The binder covered a mostly helical face of a BolA family transcriptional regulator from a Planctomycetota bacterium, where exposed hydrophobic side chains lie among charged ones, bordered by loops and strands. All structures and effects on binding here are a prediction model's estimates, not measurements.

Target sequence: MENQDIAKIITDAISGASCEVTDLTGTADHWGVKVVWSGFAELPLIQQHKKVMEAVRPYMTDGTNEIHAVQISTFSEND

Starting antibody Fv: VH: QVQLQQSGPEDVKPGASVKISCKASGYSFSFFDYFWNWVKQSPGKGLEWLAHIFFDDYINYNPSLKSRATLTVDKSSSTVYLELRSLTSEDSSVYYCAREAQRPPDEGTSYWGQGTTVTVSS VL: DIVMTQTPSSLPVSLGDQASISCRSSQSLVDIDGNTYLEWYLQKPGQSPKLLIYKASNRASGVPDRFSGSGSGTDFTLKISRVEAEDLGIYYCFQDYDVPLTFGAGTKLELK

In silico complex, binder last:
């Protein structure tokens, strides 16, 4: 998988979100994701993380196993 | 059939530490479908949520315990631990572990351990 | 912290009665997608708590249909259409919307 594939998975699941993706290990299976979505302002952090994780879950160990790890950061607006 | 087996009762002095275990049997461990929780119940009183872990690396503590408690997981043995440090008599309680499924198809499934009694007395 | 207020604290009944237990949260438990993060538990004497209702209105696996949950936002109700002896114990509402997760103080369902 490539950075834009990860970003598309997340932005397809969370309409109106933007996503910055980092290959943390250079192995294309450990990803850092920064997700910006105005709707997060209405959610506590636990629910923000659950929403992003649900988007990638089909591709993780219990799914296709293309994603081995994801480090999630969530923001309601750009810094 | 999933069962959660907790470690046995603890009788300790004030200032001591305890480490309670909760072992799941009858299945392989998974972080992604379940929240793993610790809950306290003082004698004759209600329930208090203490801590949980979800998605492998997201741990939250009740603010009243974050400085004295540590939640850890041993994936190879399907065991979750709660360490409580600097115990006082107010920590004398029954401690439960619980798992709850967070998504279909297992949503609405919850398993609880039998409880571990901790008694702190001088 | 989200405060969960249960009423009544004790509910005396006769077998076969309808029972109703109220839970009120200090803030909305509904997320932007419309999910409601409220659960009901029953703890029978000498036993661990058992999940009855999740997401305010869904019965957990194996829970009889005489139990029903309703409400949204901040006001929630658990109803038992015909109380049986096995329903006696302490009922707790619980929110898993925001940390710290919190229980209500409990409602003891007991025989008159």
């Amino acid at each position: 998988m490539e950075n834009q594939d990860i970003a598309k998975i997340i932005t397809d699941a969370i309409s109106g979100a933007s996503c910055e993706v980092t290959d943390l290990t250079g192995t294309a299976d450990h990803w850092g994701v920064k997700v910006v979505w105005s709707g997060f302002a209405e959610l506590p952090l636990i629910q923000q993380h659950k929403k992003v994780m649900e988007a990638v879950r089909p591709y993780m160990t219990d799914g296709t196993n293309e994603i081995h790890a994801v480090q999630i950061s969530t923001f309601s607006e750009n810094d | 059939q999933v069962q959660l087996q907790q470690s046995g009762p603890e009788d300790v002095k004030p200032g001591a530490s305890v480490k309670i275990s909760c072992k799941a049997s009858g299945y392989s461990f998974s972080f992604f479908d379940y929240f793993w929780n610790w809950v306290k119940q003082s004698p004759g009183k209600g329930l208090e949520w203490l801590a949980h872990i979800f998605f492998d690396d997201y741990i939250n503590y009740n603010p009243s315990l974050k400085s004295r408690a540590t939640l850890t997981v041993d994936k190879s043995s399907s065991t979750v631990y709660l360490e409580l440090r600097s115990l006082t008599s107010e920590d004398s309680s029954v401690y439960y572990c619980a798992r709850e499924a967070q998504r279909p198809p297992d949503e609405g499934t919850s398993y609880w351990g039998q409880g571990t009694t901790v008694t702190v007395s001088s | 912290d989200i405060v969960m207020t249960q009423t009544p604290s004790s509910l005396p009944v006769s077998l076969g009665d309808q029972a109703s237990i109220s839970c009120r949260s200090s803030q909305s438990l509904v997320d932007i997608d419309g999910n409601t993060y409220l659960e009901w538990y029953l703890q029978k004497p000498g036993q661990s708590p058992k999940l009855l209702i999740y997401k305010a209105s869904n019965r957990a696996s194996g829970v009889p249909d005489r139990f029903s949950g309703s409400g949204s936002g901040t006001d929630f109700t658990l109803k038992i259409s015909r109380v049986e002896a096995e329903d006696l114990g302490i009922y707790y509402c619980f929110q898993d919307y925001d940390v710290p997760l919190t229980f209500g103080a409990g409602t003891k369902l007991e025989l008159k």

H: and L: mark the binder's heavy and light chains, each numbered sequentially, and unprefixed residues belong to the target. The heavy chain initially lay against I46, H49, K50, M53 and R57, and the light chain against W37, L43, P44, Q47 and K51. Each round was built on and compared with the template, the best design so far.

## Round 1

With L:I32F in CDR-L1, predicted affinity fell sharply. The isoleucine had rested on both W37 and L43, whereas phenylalanine kept only W37. A branched aliphatic side chain probably suits this hydrophobic spot better than a large, flat ring.

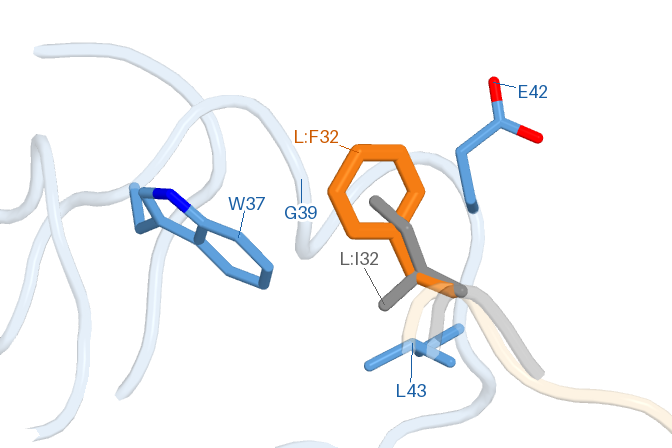
L:I32F near W37, G39, E42 and L43, with the old side chain gray, the new one orange and target residues blue. Here and below, any dashes link polar atoms that lie close in one sampled model; only those that persist from model to model count as bonds in the text.

## Round 2

H:F35V, L:Y37M and L:Y97I together were expected to hurt. Valine lost the packing of H:F35 on I46 and K50, and methionine lost the hydrogen bond and packing of L:Y37 with Q47. Isoleucine at L:97 still held Q47 but gave up P44 and the E42 backbone. Any of the three lost rings could have mattered.

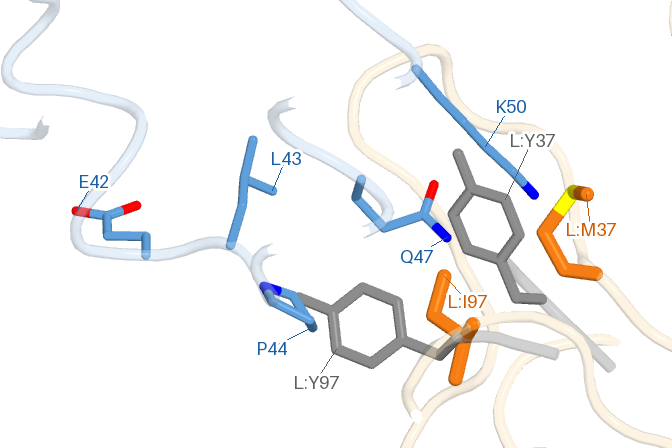
L:Y97I and L:Y37M beside E42, L43, P44, Q47 and K50.

## Round 3

The combination of H:S30D, H:Y58R and L:D98L was far inferior by the score. The model could not place this variant reliably, so its contacts are unknown. Previously, H:S30 had hydrogen bonded to D62, H:Y58 had engaged H49 and the I72 backbone, and L:D98 had touched P44. Repulsion between the new aspartate and D62 is one possibility.

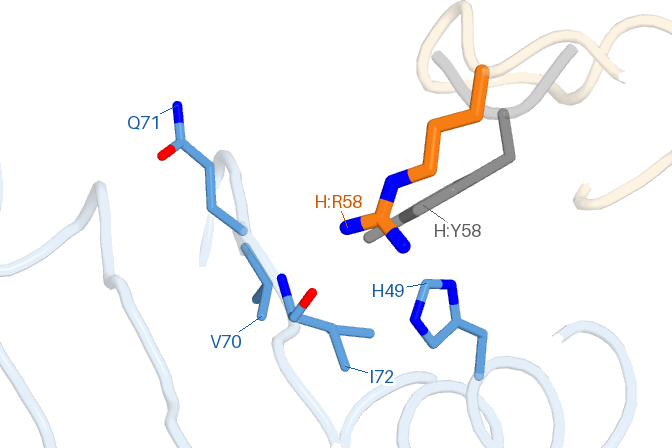
H:Y58R laid onto the earlier pose, with H49, V70, Q71 and I72.

## Round 4

H:F29K in CDR-H1 raised predicted affinity and became the template. The phenylalanine had no stable target contact, and lysine only grazed T61 and D62. The binder shifted, however: H:F35 and H:F54 gained M53 and H:D33 made a backbone hydrogen bond to R57, while some other contacts disappeared. The benefit may have come from this repositioning or from positive charge near acidic D62.

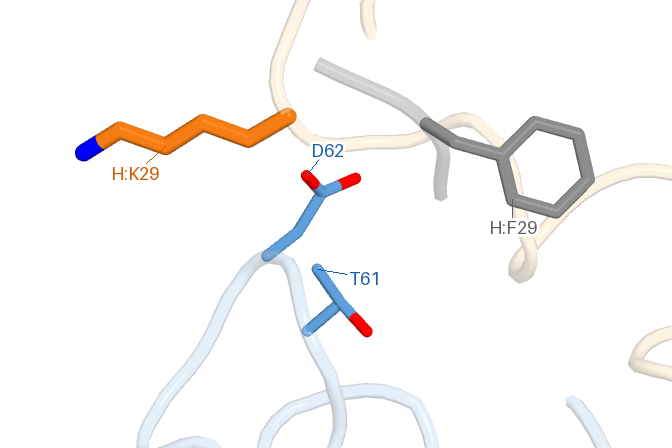
H:F29K near T61 and D62, with the old binder laid onto the new pose.

## Round 5

On its own, H:D33Q lowered predicted affinity. Aspartate had hydrogen bonded to R57 and the D62 backbone, despite lying near D62's like charge. Glutamine instead packed on M60, A69 and V70 and bonded to the V70 backbone, while H:F55 lost M60. The contacts do not clearly explain why this trade was unfavorable.

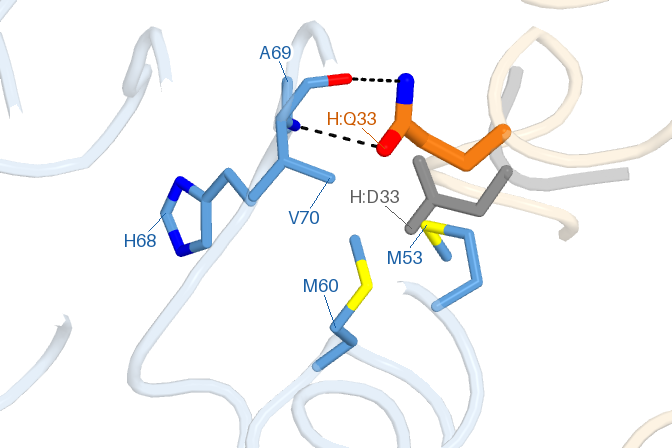
H:D33Q among M53, M60, H68, A69 and V70, with the old binder laid onto the new pose.

## Round 6

H:D33Q returned alongside H:Y58F, L:D33F and L:Y37H, and the set was superior by the score. All four were carried forward.

In a shifted pose, H:Q33 reached M60, A69 and the V70 backbone while retaining the backbone bond to R57, and H:Y34 engaged R57 and D62. H:F58 exchanged a hydrogen bond to H49 and contact with M53 for packing across L45, I46 and H49. L:F33 replaced a salt bridge to K51 with packing on K51 and W37, and L:H37 added a hydrogen bond to Q47. Broader hydrophobic coverage plausibly helped, though no substitution can be credited individually. Since H:D33Q alone had scored worse, its neighbors in the design evidently mattered.

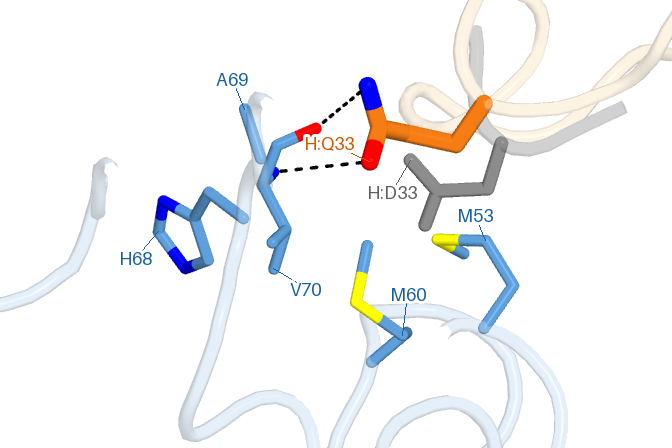
H:D33Q with M53, M60, H68, A69 and V70, the old binder overlaid on the new pose.

## Round 7

Predicted affinity stayed about level with H:E100D, H:Q102W and H:T109I in CDR-H3, so the template remained. The shorter aspartate lost the salt bridge from H:E100 to K50, while tryptophan gained D62 and a backbone bond to R57. H:109 made no stable contact either way. Gains and losses may have cancelled.

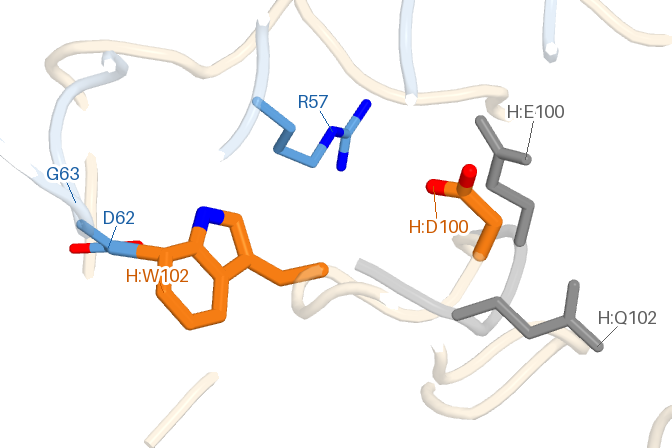
H:Q102W and H:E100D with R57, D62 and G63, the old binder laid onto the new pose.

## Round 8

H:F54Y in CDR-H2 was expected to hurt. Phenylalanine had packed on H49 and M53. Tyrosine kept M53 and bonded to the V70 backbone, but left H49, and H:Q33 lost its own hold on V70 and A69. The added hydroxyl seemingly competed for a partner that was already satisfied.

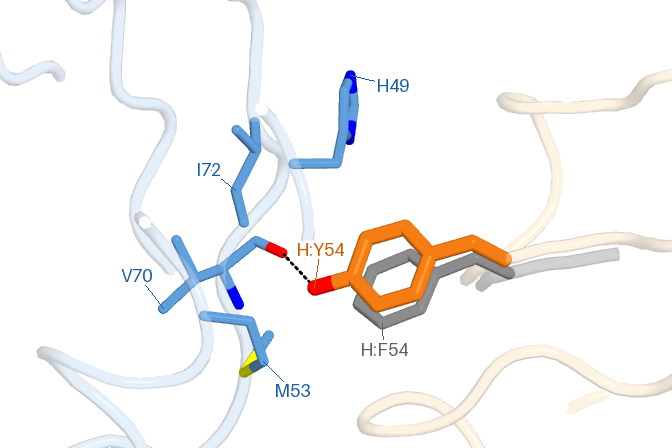
H:F54Y among H49, M53, V70 and I72.

## Round 9

A steep fall in predicted affinity followed H:Y34F, L:I32L, L:F33Y and L:Y97F. Without its hydroxyl, H:34 lost both D62 and R57. L:L32 moved from W37 and G39 to L43, and L:Y33 kept only K51, so neither covered W37. L:F97 preserved the tyrosine's contacts, making it the least likely cause.

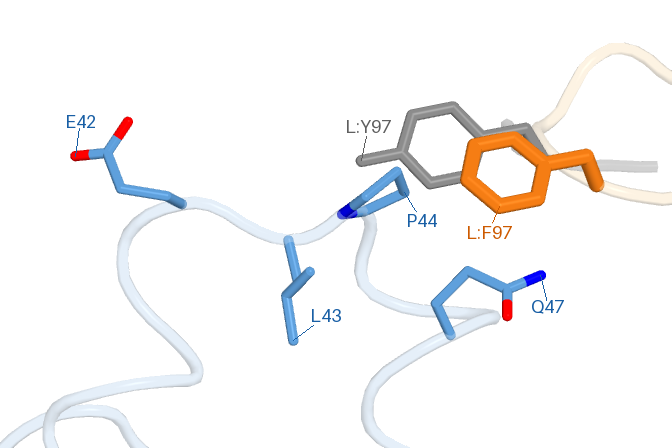
L:Y97F beside E42, L43, P44 and Q47.

## Round 10

H:Q33F, H:F58E and L:V99D made a design far inferior by the score. H:F33 retained M60 but lost A69 and both hydrogen bonds. The two acids barely reached L45 and I46, where H:F58 and L:V99 had packed. Charges are costly to bury against aliphatic side chains, which probably contributed.

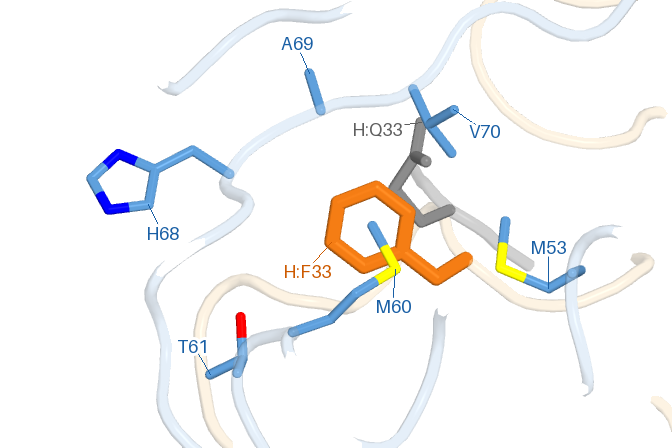
H:Q33F among M53, M60, T61, H68, A69 and V70.

## Round 11

Predicted affinity dropped with H:R103E, L:F33V, L:D98S and L:V99L. Valine at L:33 lost W37 and only brushed K51, and leucine at L:99 lost I46. Serine at L:98 still touched P44, and H:103 had no stable contact before or after. Reduced hydrophobic packing is the likeliest explanation.

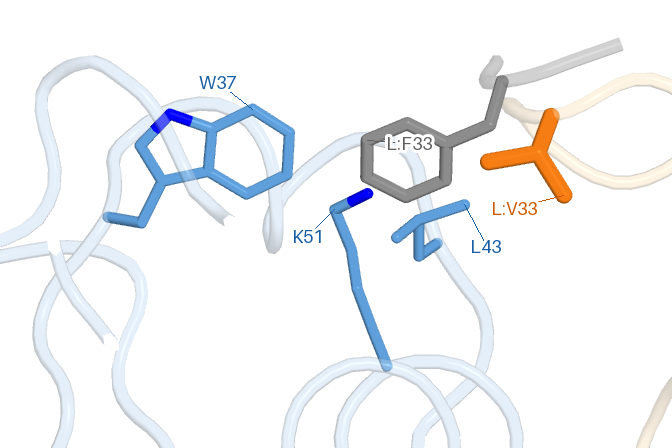
L:F33V near W37, L43 and K51.

## Round 12

Together, H:F55Y, H:F58L, H:P104L and L:Y97V were expected to hurt. L:V97 kept the backbone bond to Q47 but no longer packed on it or P44. H:Y55 only skimmed A69 and Q71, where phenylalanine had rested on H30 and Q71. H:L58 kept the same partners, and H:L104 gained a backbone bond to R57, which apparently did not offset the losses.

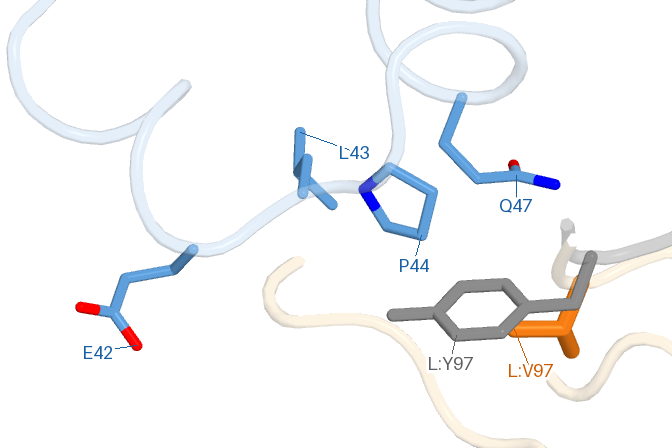
L:Y97V beside E42, L43, P44 and Q47.

## Round 13

H:F35Y, H:F55D, H:D57S and H:N60G left predicted affinity essentially unchanged and were not kept. H:Y35 stayed on K50 while trading H49 for I46. H:D55 gave up H30 and Q71, H:S57 lost a hydrogen bond to Q71, and H:G60 lost a marginal touch on I46. This suggests that the Q71 edge contributed little.

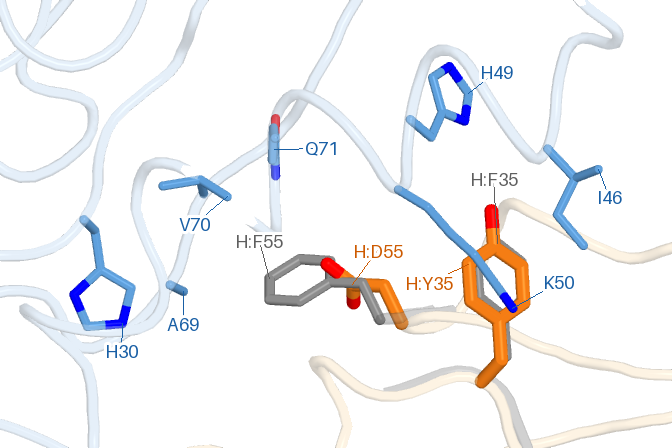
H:F35Y and H:F55D with H30, I46, H49, K50, A69, V70 and Q71.

## Round 14

The trio H:K29I, H:F55D and H:D57E was inferior by the score. Isoleucine grazed T61 as lysine had, H:E57 kept the bond to Q71, and H:D55 again left H30 and Q71. Elsewhere, H:R103 approached R57 and H:D106 approached D62, both like-charge pairs. Those repulsions or the missing lysine may have been responsible.

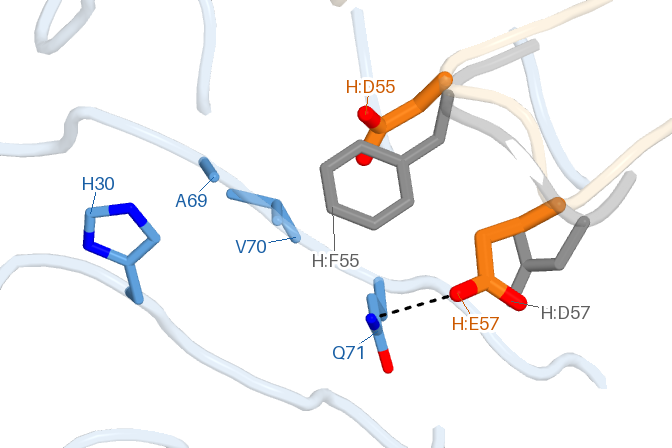
H:F55D and H:D57E near H30, A69, V70 and Q71.

## Round 15

H:P105G made no real difference to predicted affinity, and the template stood. Neither residue held a stable target contact, and the proline's rigidity seemed dispensable in this part of CDR-H3.

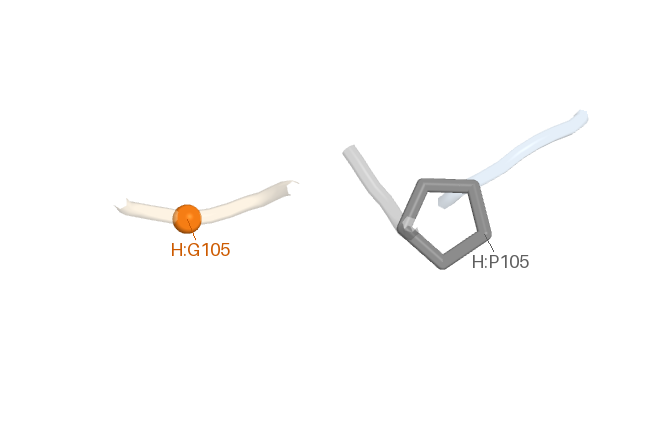
H:P105G with the old binder laid onto the new pose and no target residue close enough to draw.

## Round 16

H:Y34R, H:F35N, L:I32L and L:Y97K were expected to hurt badly. No trustworthy pose emerged, so only the old contacts are known. Three aromatics that had covered R57, D62, H49, K50, P44 and Q47 became polar or charged, and the isoleucine on W37 changed shape. That probably removed too much packing at once.

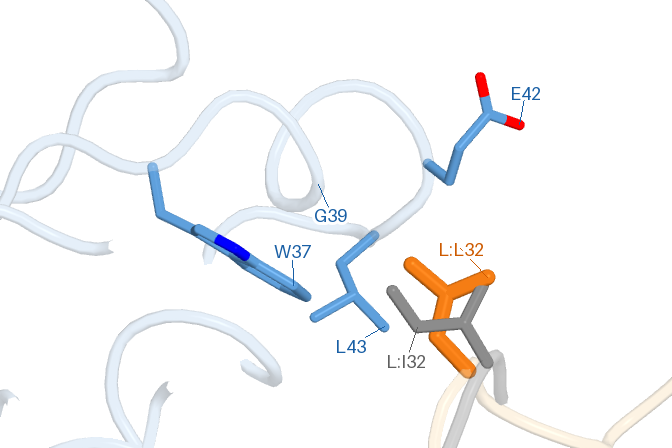
L:I32L laid onto the earlier pose, with W37, G39, E42 and L43.

## Round 17

Predicted affinity plunged with H:S30Y, H:F54I and L:F33Y. The pose moved, with H:Y30 settling on the previously grazed T61 and H:I54 leaving H49 and M53 for I46. L:Y33 hydrogen bonded to K51 but again abandoned W37, and H:Q33 lost both hydrogen bonds. The new contacts apparently could not replace the old ones.

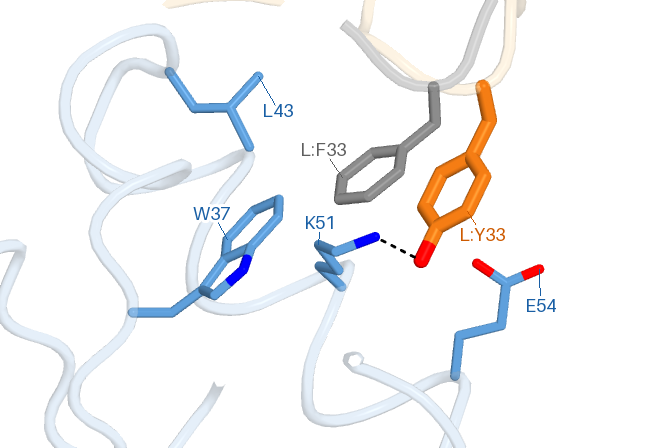
L:F33Y near W37, L43, K51 and E54.

## Round 18

With H:F55D, H:D106G and L:D98N, predicted affinity rose, and all three were kept. H:D55 left H30 and Q71, H:106 remained without stable contact, and L:N98 touched P44 as aspartate had. H:S30 gained a bond to the H68 backbone, while H:D57 lost its bond to Q71. The contacts do not settle the cause, although removing two acids might have eased repulsion from the target's acidic residues.

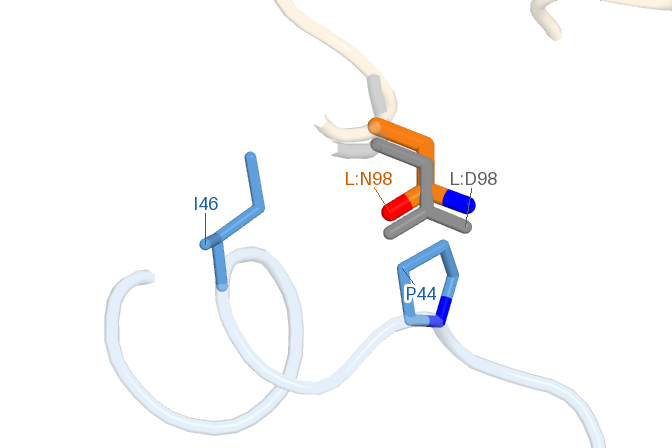
L:D98N beside P44 and I46.

## What the predictions favor

The round 18 design was the best overall, with a confidently modelled interface and a score far superior to the start. It carried H:F29K, H:D33Q, H:F55D, H:Y58F, H:D106G, L:D33F, L:Y37H and L:D98N.

Final design: VH: QVQLQQSGPEDVKPGASVKISCKASGYSKSFFQYFWNWVKQSPGKGLEWLAHIFDDDFINYNPSLKSRATLTVDKSSSTVYLELRSLTSEDSSVYYCAREAQRPPGEGTSYWGQGTTVTVSS VL: DIVMTQTPSSLPVSLGDQASISCRSSQSLVDIFGNTHLEWYLQKPGQSPKLLIYKASNRASGVPDRFSGSGSGTDFTLKISRVEAEDLGIYYCFQDYNVPLTFGAGTKLELK

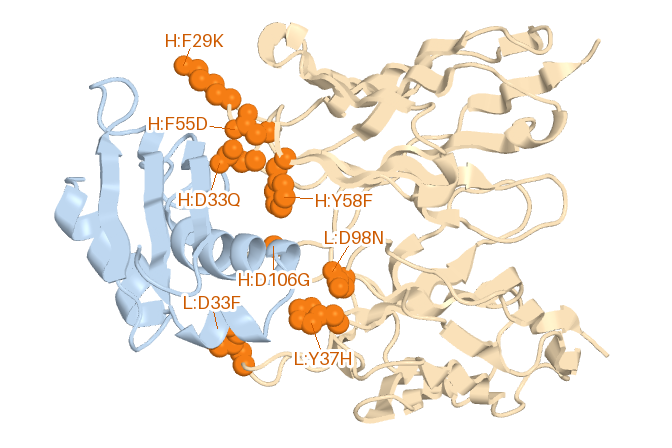
The final complex, with the target pale blue, the binder pale orange and side chains that differ from the start as orange spheres.

The predictions favor hydrophobic coverage of the helical face and its rim: phenylalanine at H:54 on H49 and M53, an aromatic at H:35 on K50, and H:F58 and L:V99 around I46. W37 was best covered by L:I32 and L:F33, and P44 and Q47 by a ring at L:97. The preferences at H:54 and L:32 have support from single substitutions, while the others rest on combinations.

Polar groups fitted where they had specific partners: L:H37 with Q47, H:Y34 with D62 and, in the right context, H:Q33 with the V70 backbone. In the final model, H:E100 and L:D96 paired with K50, and H:R103 and L:K55 with E54. Lysine was preferred to phenylalanine at H:29, while H:55 and H:105 were more forgiving.

The predictions argue against acids facing L45 and I46, phenylalanine at L:32, a hydroxyl on the ring at H:54 or probably L:33, and small or charged replacements for the aromatics on H49, K50 and Q47.